The target is a cyanobacterial protein of the PemK family, a group known as the toxins of bacterial toxin–antitoxin systems.

Target sequence: MKLKKGNIVLAEFPFTDLSQKKLRPALVLWASSTIDEITICFISSQNVTSLSLDEFALNASDPEFYSTGLRVSSKVRVTRIVTLEQRLIVRRLGELGNF

Its binding site combined hydrophobic strand residues, including Leu29, Trp30, Phe56, Val76 and Ile81, with loops bearing Lys5, Asp62, Pro63, Glu64 and Leu96. The starting design, an 81-residue minibinder, lay against it with two helices.

Starting binder: GEEEEEYDADDDDDDEEEESRNREAIREALKILLGFSERMLPRLKKKLKKNPSPKLKKMIKSLEEEKERLKKMLKELYENQ

Co-folded model of the target and the binder:
Amino acid sequence: MKLKKGNIVLAEFPFTDLSQKKLRPALVLWASSTIDEITICFISSQNVTSLSLDEFALNASDPEFYSTGLRVSSKVRVTRIVTLEQRLIVRRLGELGNF
Amino acid sequence: GEEEEEYDADDDDDDEEEESRNREAIREALKILLGFSERMLPRLKKKLKKNPSPKLKKMIKSLEEEKERLKKMLKELYENQ
Repeated sequence: MKLKKGNIVLAEFPFTDLSQKKLRPALVLWASSTIDEITICFISSQNVTSLSLDEFALNASDPEFYSTGLRVSSKVRVTRIVTLEQRLIVRRLGELGNF
Repeated sequence: GEEEEEYDADDDDDDEEEESRNREAIREALKILLGFSERMLPRLKKKLKKNPSPKLKKMIKSLEEEKERLKKMLKELYENQ
């Protein structure tokens, strides 16, 4: 799976007990071509009507929402940045805007 | 690359590099979101004109406010350097 900036993905995030893993949607900011790493910021469906300064809404009624692959209204948390091994990206859901 | 000395890997330069990279990452996220907003607004306004709705009016107003916030944050990230 080839990932690039603007893709929306499901990323694996382990719980504390490690017997369960949580899949979280995320926006790809860039993917390394030389090492197996990807930099993302998280997307949340919690409290989408109450946005912090660093949060931006993606509404299900937006014309391009279909292209994101998200199932419910969500928010992008632009300061919640993580660099992960690309193997932790389970699936590409879609993209935010066309290139 | 090989990393043999743990103390060298924990230098302050690494912390400064991560902070700079985070600012660039935030800038990229804001640019992506701004582009999305700029493409959606004309389509929503066209939809409102064809089929007026209080709900759609609120969505457009909210998106316009979000777009202005995105532009302000991008400008501040560039100017406060």

Every structure and outcome here was computed, and none was measured at the bench. Mutations always refer to the binder, and each variant was built on, and compared with, the running best.

## Variant 1: position 36

Phe36Trp enlarged an aromatic residue on the first helix that touched the target's Leu58, Glu64 and Leu96. In this binder, the mutation was predicted to boost binding greatly. Trp36 kept those neighbours and also reached the target's Thr68, suggesting that the larger ring filled space that phenylalanine had left empty. This became the running best.

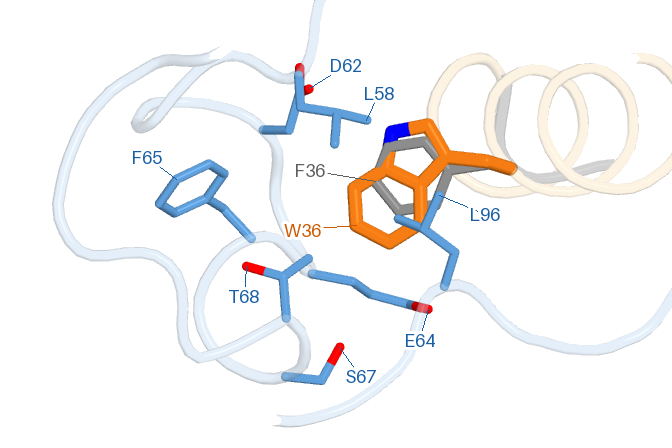
Phe36Trp near the target's Leu58, Glu64, Thr68 and Leu96, with the old side chain gray, the new one orange and target residues blue. The close-ups each come from a single predicted structure, whose polar contacts are dashed; some don't hold up in repeat predictions, and the text doesn't count them.

## Variant 2: positions 22, 26 and 28

Asn22Phe/Ile26Met/Glu28Asp altered the first helix. Asn22 had grazed the target's Ile81, Ile26 had touched its Val78, Thr79 and Ile81, and Glu28 had formed a salt bridge with its Lys5. Predicted affinity rose relative to the running best.

Phe22 settled against Ile81, Met26 kept Val78 and Thr79, and Asp28 preserved the salt bridge. Covering Ile81 with an aromatic ring plausibly helped, although no mutation was tested alone. All three were carried forward.

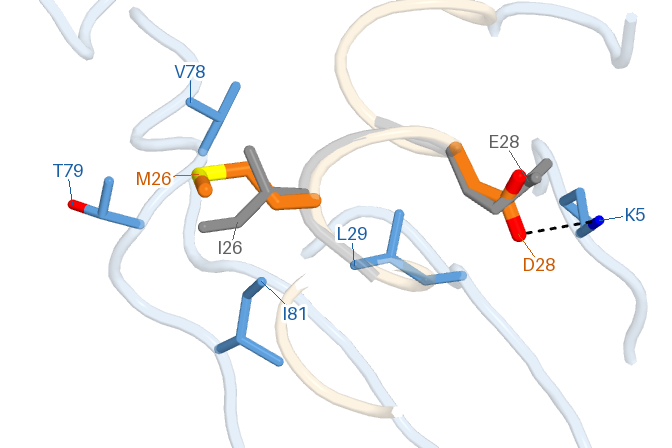
Ile26Met and Glu28Asp near the target's Lys5, Val78, Thr79 and Ile81.

## Variant 3: positions 25, 35, 43 and 66

In Ala25His/Gly35Ser/Arg43Lys/Glu66Gln, the outgoing Ala25 had touched the target's Leu29 and Ile81, while Gly35 had no stable partner. Arg43 had paired with the target's Glu64, and Glu66, on the second helix, had hydrogen-bonded to its Ala57 backbone. In the prediction, the set appeared to boost binding.

His25 contacted the target's Trp30, Thr39 and Ile81, and Ser35 reached its Phe99. Lys43 and Gln66 preserved their predecessors' interactions, while the binder's Trp36 gained a hydrogen bond to the target's Asp62. Broader coverage may explain the gain, but the credit could not be divided. All four joined the running best.

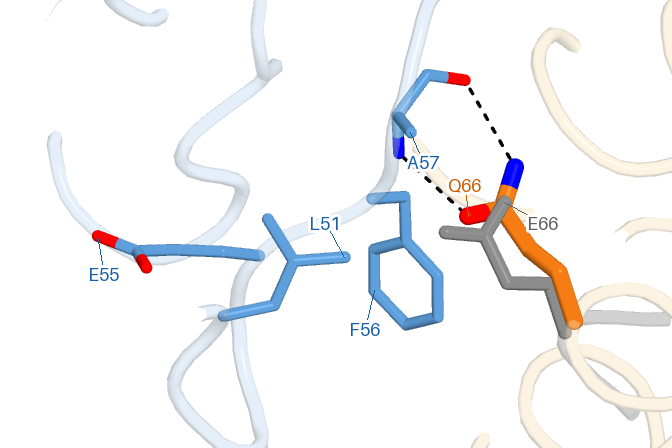
Glu66Gln beside the target's Leu51, Glu55, Phe56 and Ala57.

## Variant 4: positions 22, 25, 28 and 40

Phe22Val/His25Met/Asp28Met/Met40Phe replaced residues that touched, respectively, the target's Thr79 and Ile81, its Trp30 patch, its Lys5 and its Asp62–Glu64 stretch. The combination was likely a setback for predicted binding and was dropped.

Val22 hardly reached Ile81. Met25 and Phe40 kept the old neighbours, while Met28 traded the salt bridge for contact with the target's Lys5, Leu29 and Phe99. Lost packing at position 22 was one possible cause, and a rigid ring fitting poorly at 40 was another.

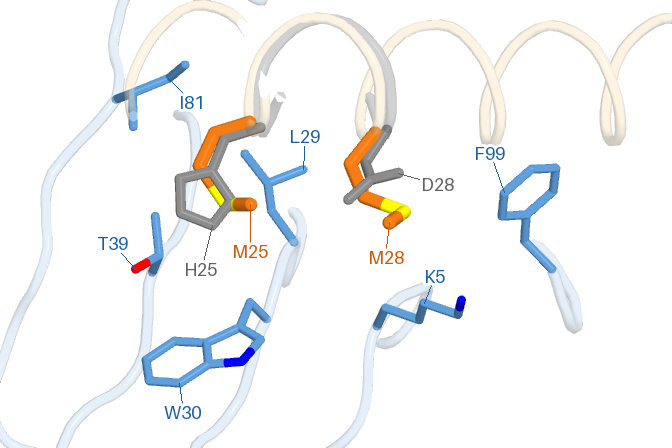
His25Met and Asp28Met near the target's Lys5, Leu29, Trp30, Ile81 and Phe99.

## Variant 5: positions 6, 61 and 73

Of the residues replaced in Glu6Ile/Lys61Glu/Met73Gln, only Met73 had a steady partner, the target's Phe56. Binding was predicted to stay about the same. Ile6 and Glu61 remained off the interface, and Gln73 hydrogen-bonded to the target's Leu53 backbone, perhaps offsetting the lost packing. The set was not kept.

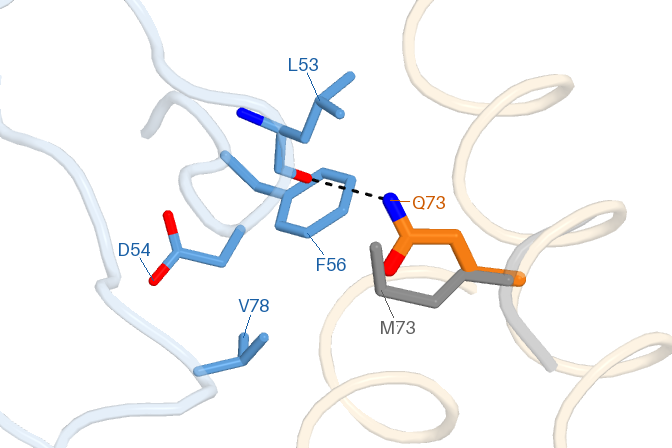
Met73Gln near the target's Leu53, Asp54 and Phe56.

## Variant 6: position 27

Arg27Ile changed a first-helix residue with no lasting target contact. Computed affinity stayed level, and Arg27 was retained. Isoleucine found no partner either, presumably because this position offered it no target surface to cover.

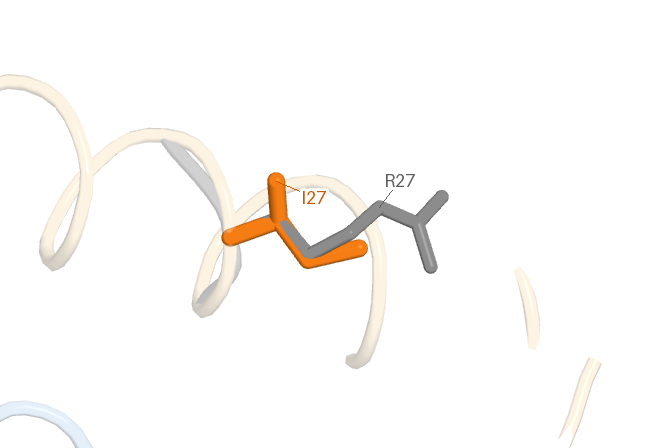
Arg27Ile, with no target residue close enough to draw.

## Variant 7: position 28

Asp28Thr replaced the acid that paired with the target's Lys5. In the model, it appeared to be neutral. Thr28 leaned on the target's Leu29 instead, and the binder's Ile32 lost touch with Lys5. The salt bridge thus seemed dispensable, as ion pairs exposed to water often are. Asp28 stayed in the running best.

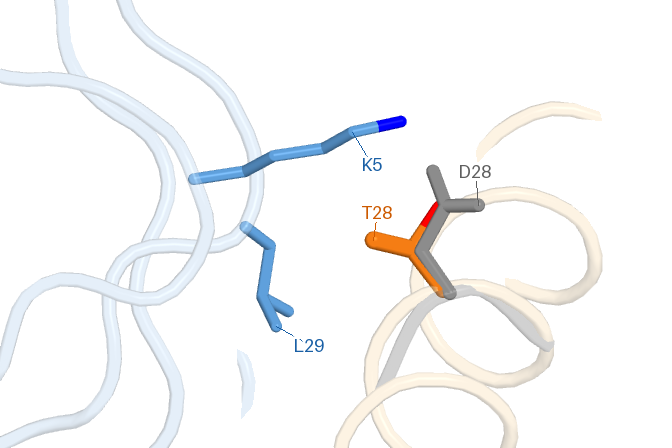
Asp28Thr beside the target's Lys5 and Leu29.

## Variant 8: position 47

Lys47Met removed a charge that had no regular partner on the target. It was likely a wash for predicted binding. Met47 only brushed the target's Pro63, probably burying too little surface to matter, and was not adopted.

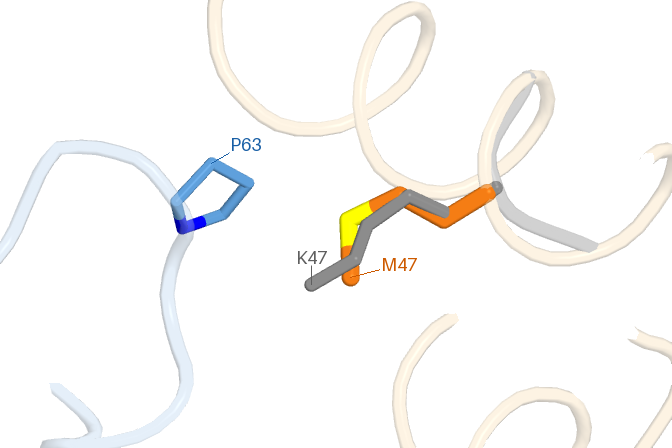
Lys47Met near the target's Pro63.

## Variant 9: positions 22, 28, 32 and 33

Phe22Tyr/Asp28Glu/Ile32Ala/Leu33Tyr reached into the middle of the interface. Besides the contacts of Phe22 and Asp28 with the target's Ile81 and Lys5, Ile32 had touched its Lys5, Leu27, Leu96 and Phe99, and Leu33 its Phe56 and Val76. The mutations were predicted to reduce binding sharply and were discarded.

The model could not place this binder reliably, so there were no new contacts to read. Glu28 had been accommodated in earlier designs, which made it an unlikely cause. Alanine may have left a cavity at 32, or tyrosine may have crowded 33.

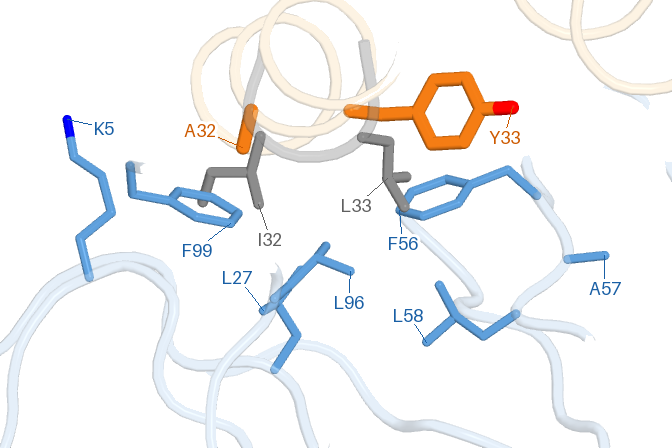
Ile32Ala and Leu33Tyr with the target's Leu27, Phe56, Leu96 and Phe99.

## Variant 10: positions 39, 43, 69 and 70

Arg39Met/Lys43Leu/Arg69Lys/Leu70His involved both helices. Arg39 had hydrogen-bonded to the target's Leu96 backbone, and Lys43 had paired with its Glu64. Arg69 had bonded to the target's backbone at Ser52, Leu53 and Glu55, and Leu70 had rested on its Phe56. Predicted affinity fell steeply, leaving the running best unchanged.

Met39 only skimmed the target, Leu43 could not form a salt bridge, and the binder's Trp36 lost the target's Asp62. Lys69 kept the bonds to Ser52 and Glu55, and His70 still touched Phe56. Removing two positive charges beside an acidic loop may have been costly, as may placing polar histidine against Phe56.

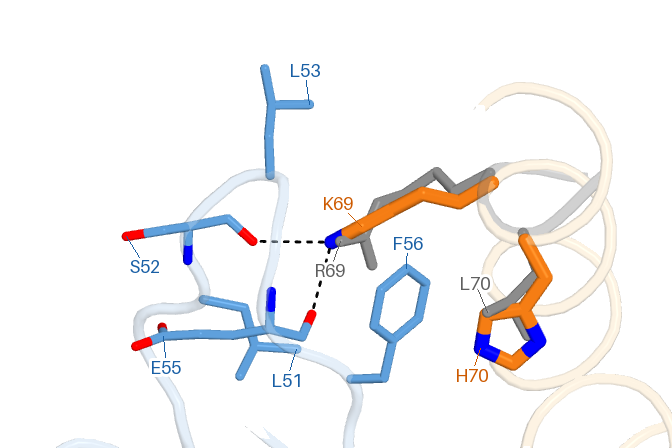
Arg69Lys and Leu70His near the target's Ser52, Leu53, Glu55 and Phe56.

## Variant 11: positions 25, 29, 44 and 69

His25Met/Ala29Ser/Leu44Met/Arg69Tyr changed residues facing, in order, the target's Trp30 patch, Leu29 and Val78, Pro63, and the Ser52–Phe56 stretch. In the prediction, the set appeared neutral, and it was not carried forward.

Met25, Ser29 and Met44 kept their predecessors' neighbours, and the binder's Arg21 reached the target's Trp30 and Thr39. Tyr69 retained only the hydrogen bond to the target's Leu53 but lay against Leu53 and Phe56, which may have compensated. Tolerance of Met25 here suggested that it was not the main problem in variant 4.

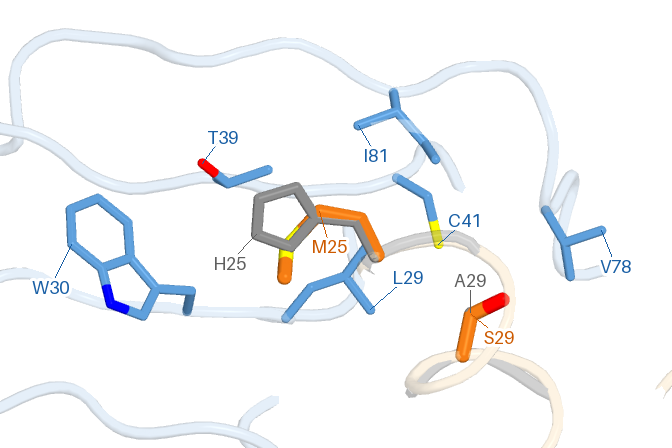
His25Met and Ala29Ser near the target's Leu29, Trp30, Val78 and Ile81.

## Variant 12: positions 10, 13 and 47

Asp10Ser/Asp13Glu/Lys47Met altered three residues without steady target contacts. The computed result was likely a wash, and none was kept. Ser10 and Glu13 stayed clear of the target, and Met47 again just grazed its Pro63, consistent with variant 8.

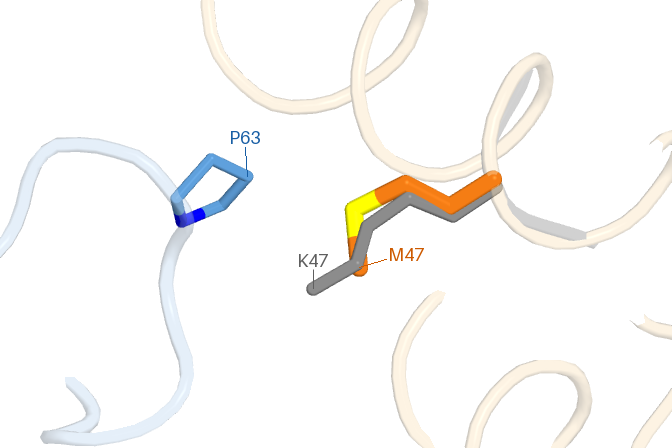
Lys47Met beside the target's Pro63.

## Variant 13: position 24

Glu24Gln neutralized a first-helix residue that had no stable target partner. It was not predicted to alter binding appreciably, so Glu24 remained. Gln24 also made no steady contact, suggesting that this charge mattered little to the interface.

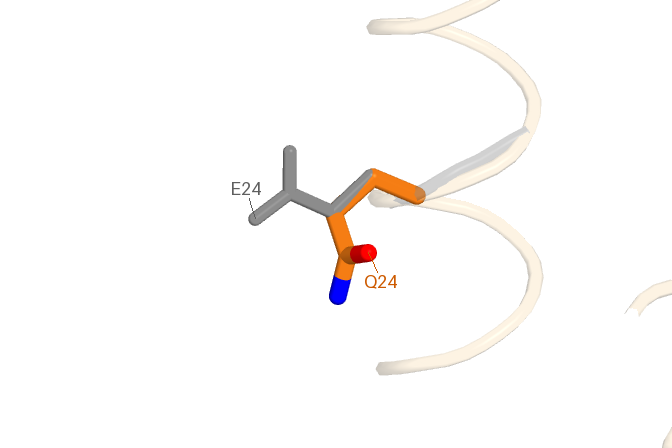
Glu24Gln, with no target residue within drawing range.

## Variant 14: positions 59, 69 and 70

Met59Leu/Arg69Lys/Leu70Phe reworked the second helix, where Met59 touched the target's Ser61, Arg69 bonded to its backbone and Leu70 met its Phe56. Modelled affinity stayed level, and the set was not adopted.

Leu59 added the target's Asn59, Lys69 kept the backbone bonds, and Phe70 spread across its Asp54, Glu55, Phe56 and Val78. However, the binder's Leu30 lost Phe56 and Val78, so the new ring may simply have taken over existing packing. The result also made Arg69Lys a less likely explanation for variant 10.

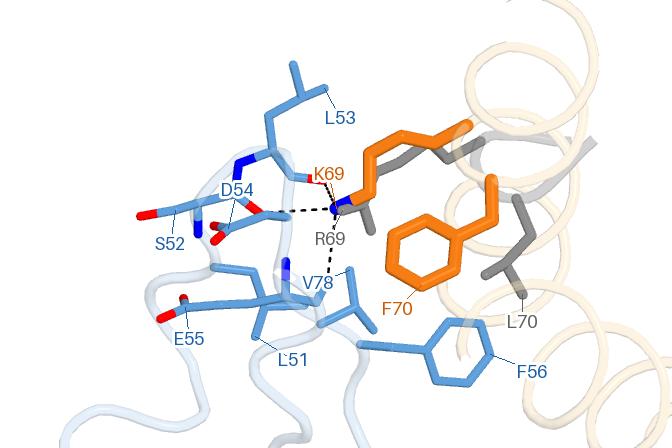
Arg69Lys and Leu70Phe near the target's Leu53, Asp54, Glu55, Phe56 and Val78.

## Variant 15: positions 25, 26, 33 and 66

In His25Thr/Met26Phe/Leu33Trp/Gln66Met, the outgoing residues had touched, respectively, the target's Trp30 patch, Val78 and Thr79, Phe56 and Val76, and Phe56 and Ala57. The set appeared to compromise predicted binding severely and was dropped.

No trustworthy bound arrangement emerged. As in variant 9, a large aromatic had replaced Leu33, hinting that this position had little spare room. Both variants carried other mutations, however, and Met66 could not have supplied glutamine's side-chain hydrogen bond.

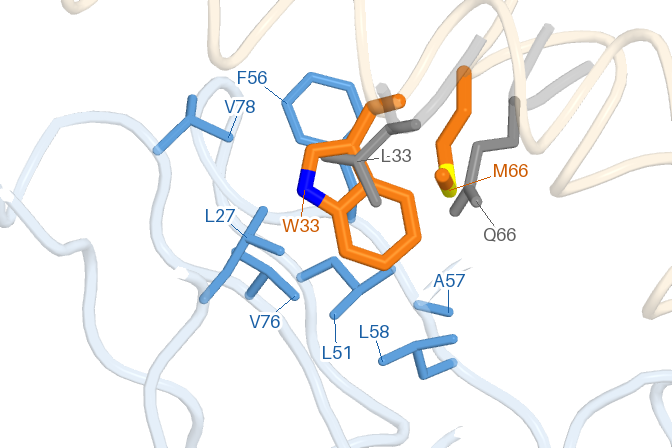
Leu33Trp and Gln66Met with the target's Phe56, Ala57, Leu58 and Val76.

## Variant 16: positions 26, 28 and 69

Met26Glu/Asp28Thr/Arg69Asn replaced residues contacting the target's Val78 and Thr79, its Lys5, and its Ser52–Phe56 stretch. The combination was likely a wash for predicted affinity and was not retained.

Glu26 made only glancing contacts, Thr28 touched the target's Leu29, and Asn69 bonded only to its Leu53 backbone. Meanwhile, the binder's Trp36 and Ser37 reached the target's Phe56, and its Arg39 paired with the target's Glu64. These shifts may have balanced the losses.

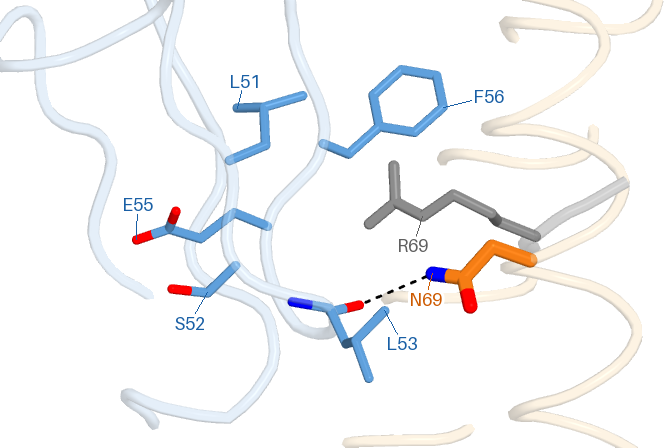
Arg69Asn near the target's Ser52, Leu53, Glu55 and Phe56.

## Variant 17: positions 15, 28, 69 and 73

Asp15Ala/Asp28Thr/Arg69Asn/Met73Gln combined a residue off the interface with those touching the target's Lys5, Ser52–Glu55 backbone and Phe56. Binding was predicted to be essentially unaltered, and the running best stood.

Ala15 found no partner, Thr28 met the target's Leu29, and both Asn69 and Gln73 bonded to its Leu53 backbone. The binder's Trp36, Ser37 and Arg39 gained the same contacts as in variant 16, again suggesting compensation.

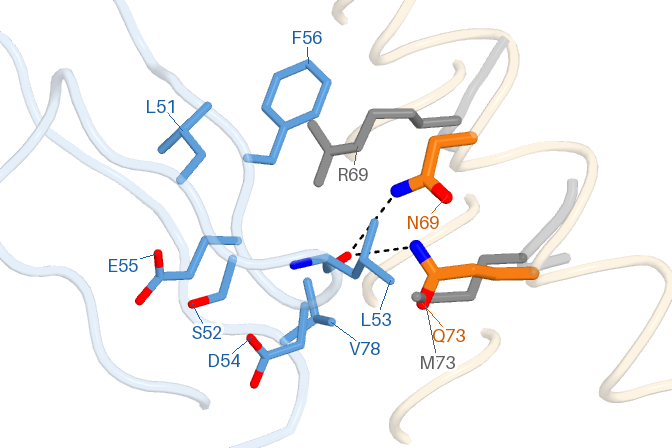
Arg69Asn and Met73Gln near the target's Leu53, Asp54 and Phe56.

## Variant 18: position 5

Glu5Ser changed a loop residue near the binder's N-terminus that had no steady target contact. Predicted affinity stayed level, and the mutation was not kept. Ser5 likewise touched nothing consistently, presumably lying too far from the site to matter.

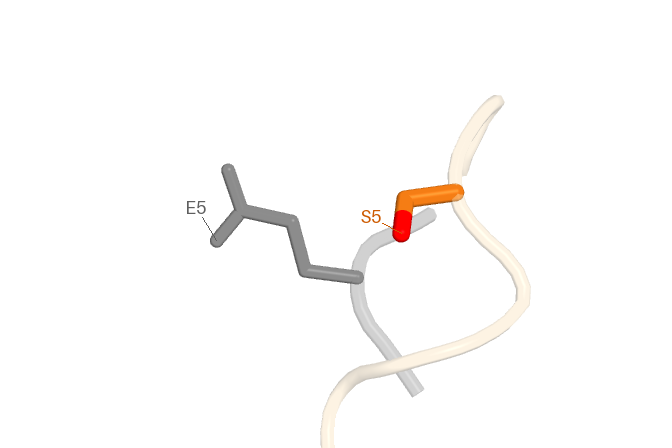
Glu5Ser, with the old binder laid onto the new pose and no target residue close enough to draw.

## The best design and what the target favors

The overall best was variant 3, carrying Asn22Phe/Ala25His/Ile26Met/Glu28Asp/Gly35Ser/Phe36Trp/Arg43Lys/Glu66Gln. Its interface was modelled with confidence, and its predicted binding was far better than that of the starting design.

Final binder: GEEEEEYDADDDDDDEEEESRFREHMRDALKILLSWSERMLPKLKKKLKKNPSPKLKKMIKSLEEQKERLKKMLKELYENQ

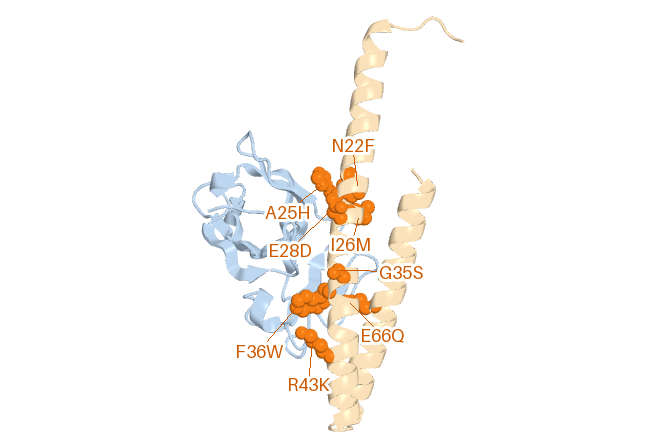
The whole final complex, with the target pale blue, the binder pale orange and side chains that differ from the start as orange spheres.

Above all, the predictions favored tryptophan at binder position 36, against the target's Leu58, Thr68 and Leu96. It was the only mutation shown to help on its own. Grouped mutations also supported an aromatic at 22 over the target's Ile81, histidine or methionine at 25 by its Trp30, and medium-sized aliphatic residues at 32 and 33. They favored keeping positive charges at 39 and 43 near the target's Glu64, a hydrogen-bonding side chain at 66 by its Ala57, and leucine or phenylalanine at 70 against its Phe56.

Binder positions 26, 28, 69 and 73 accepted varied chemistry, although every tolerated residue at 69 still hydrogen-bonded to the target's backbone. Mutations away from the interface brought no predicted gain. The changes to avoid, each implicated only in combination with others, were shrinking 22 or 32, placing large aromatics at 33, removing the charges at 39 and 43 together, and putting histidine at 70.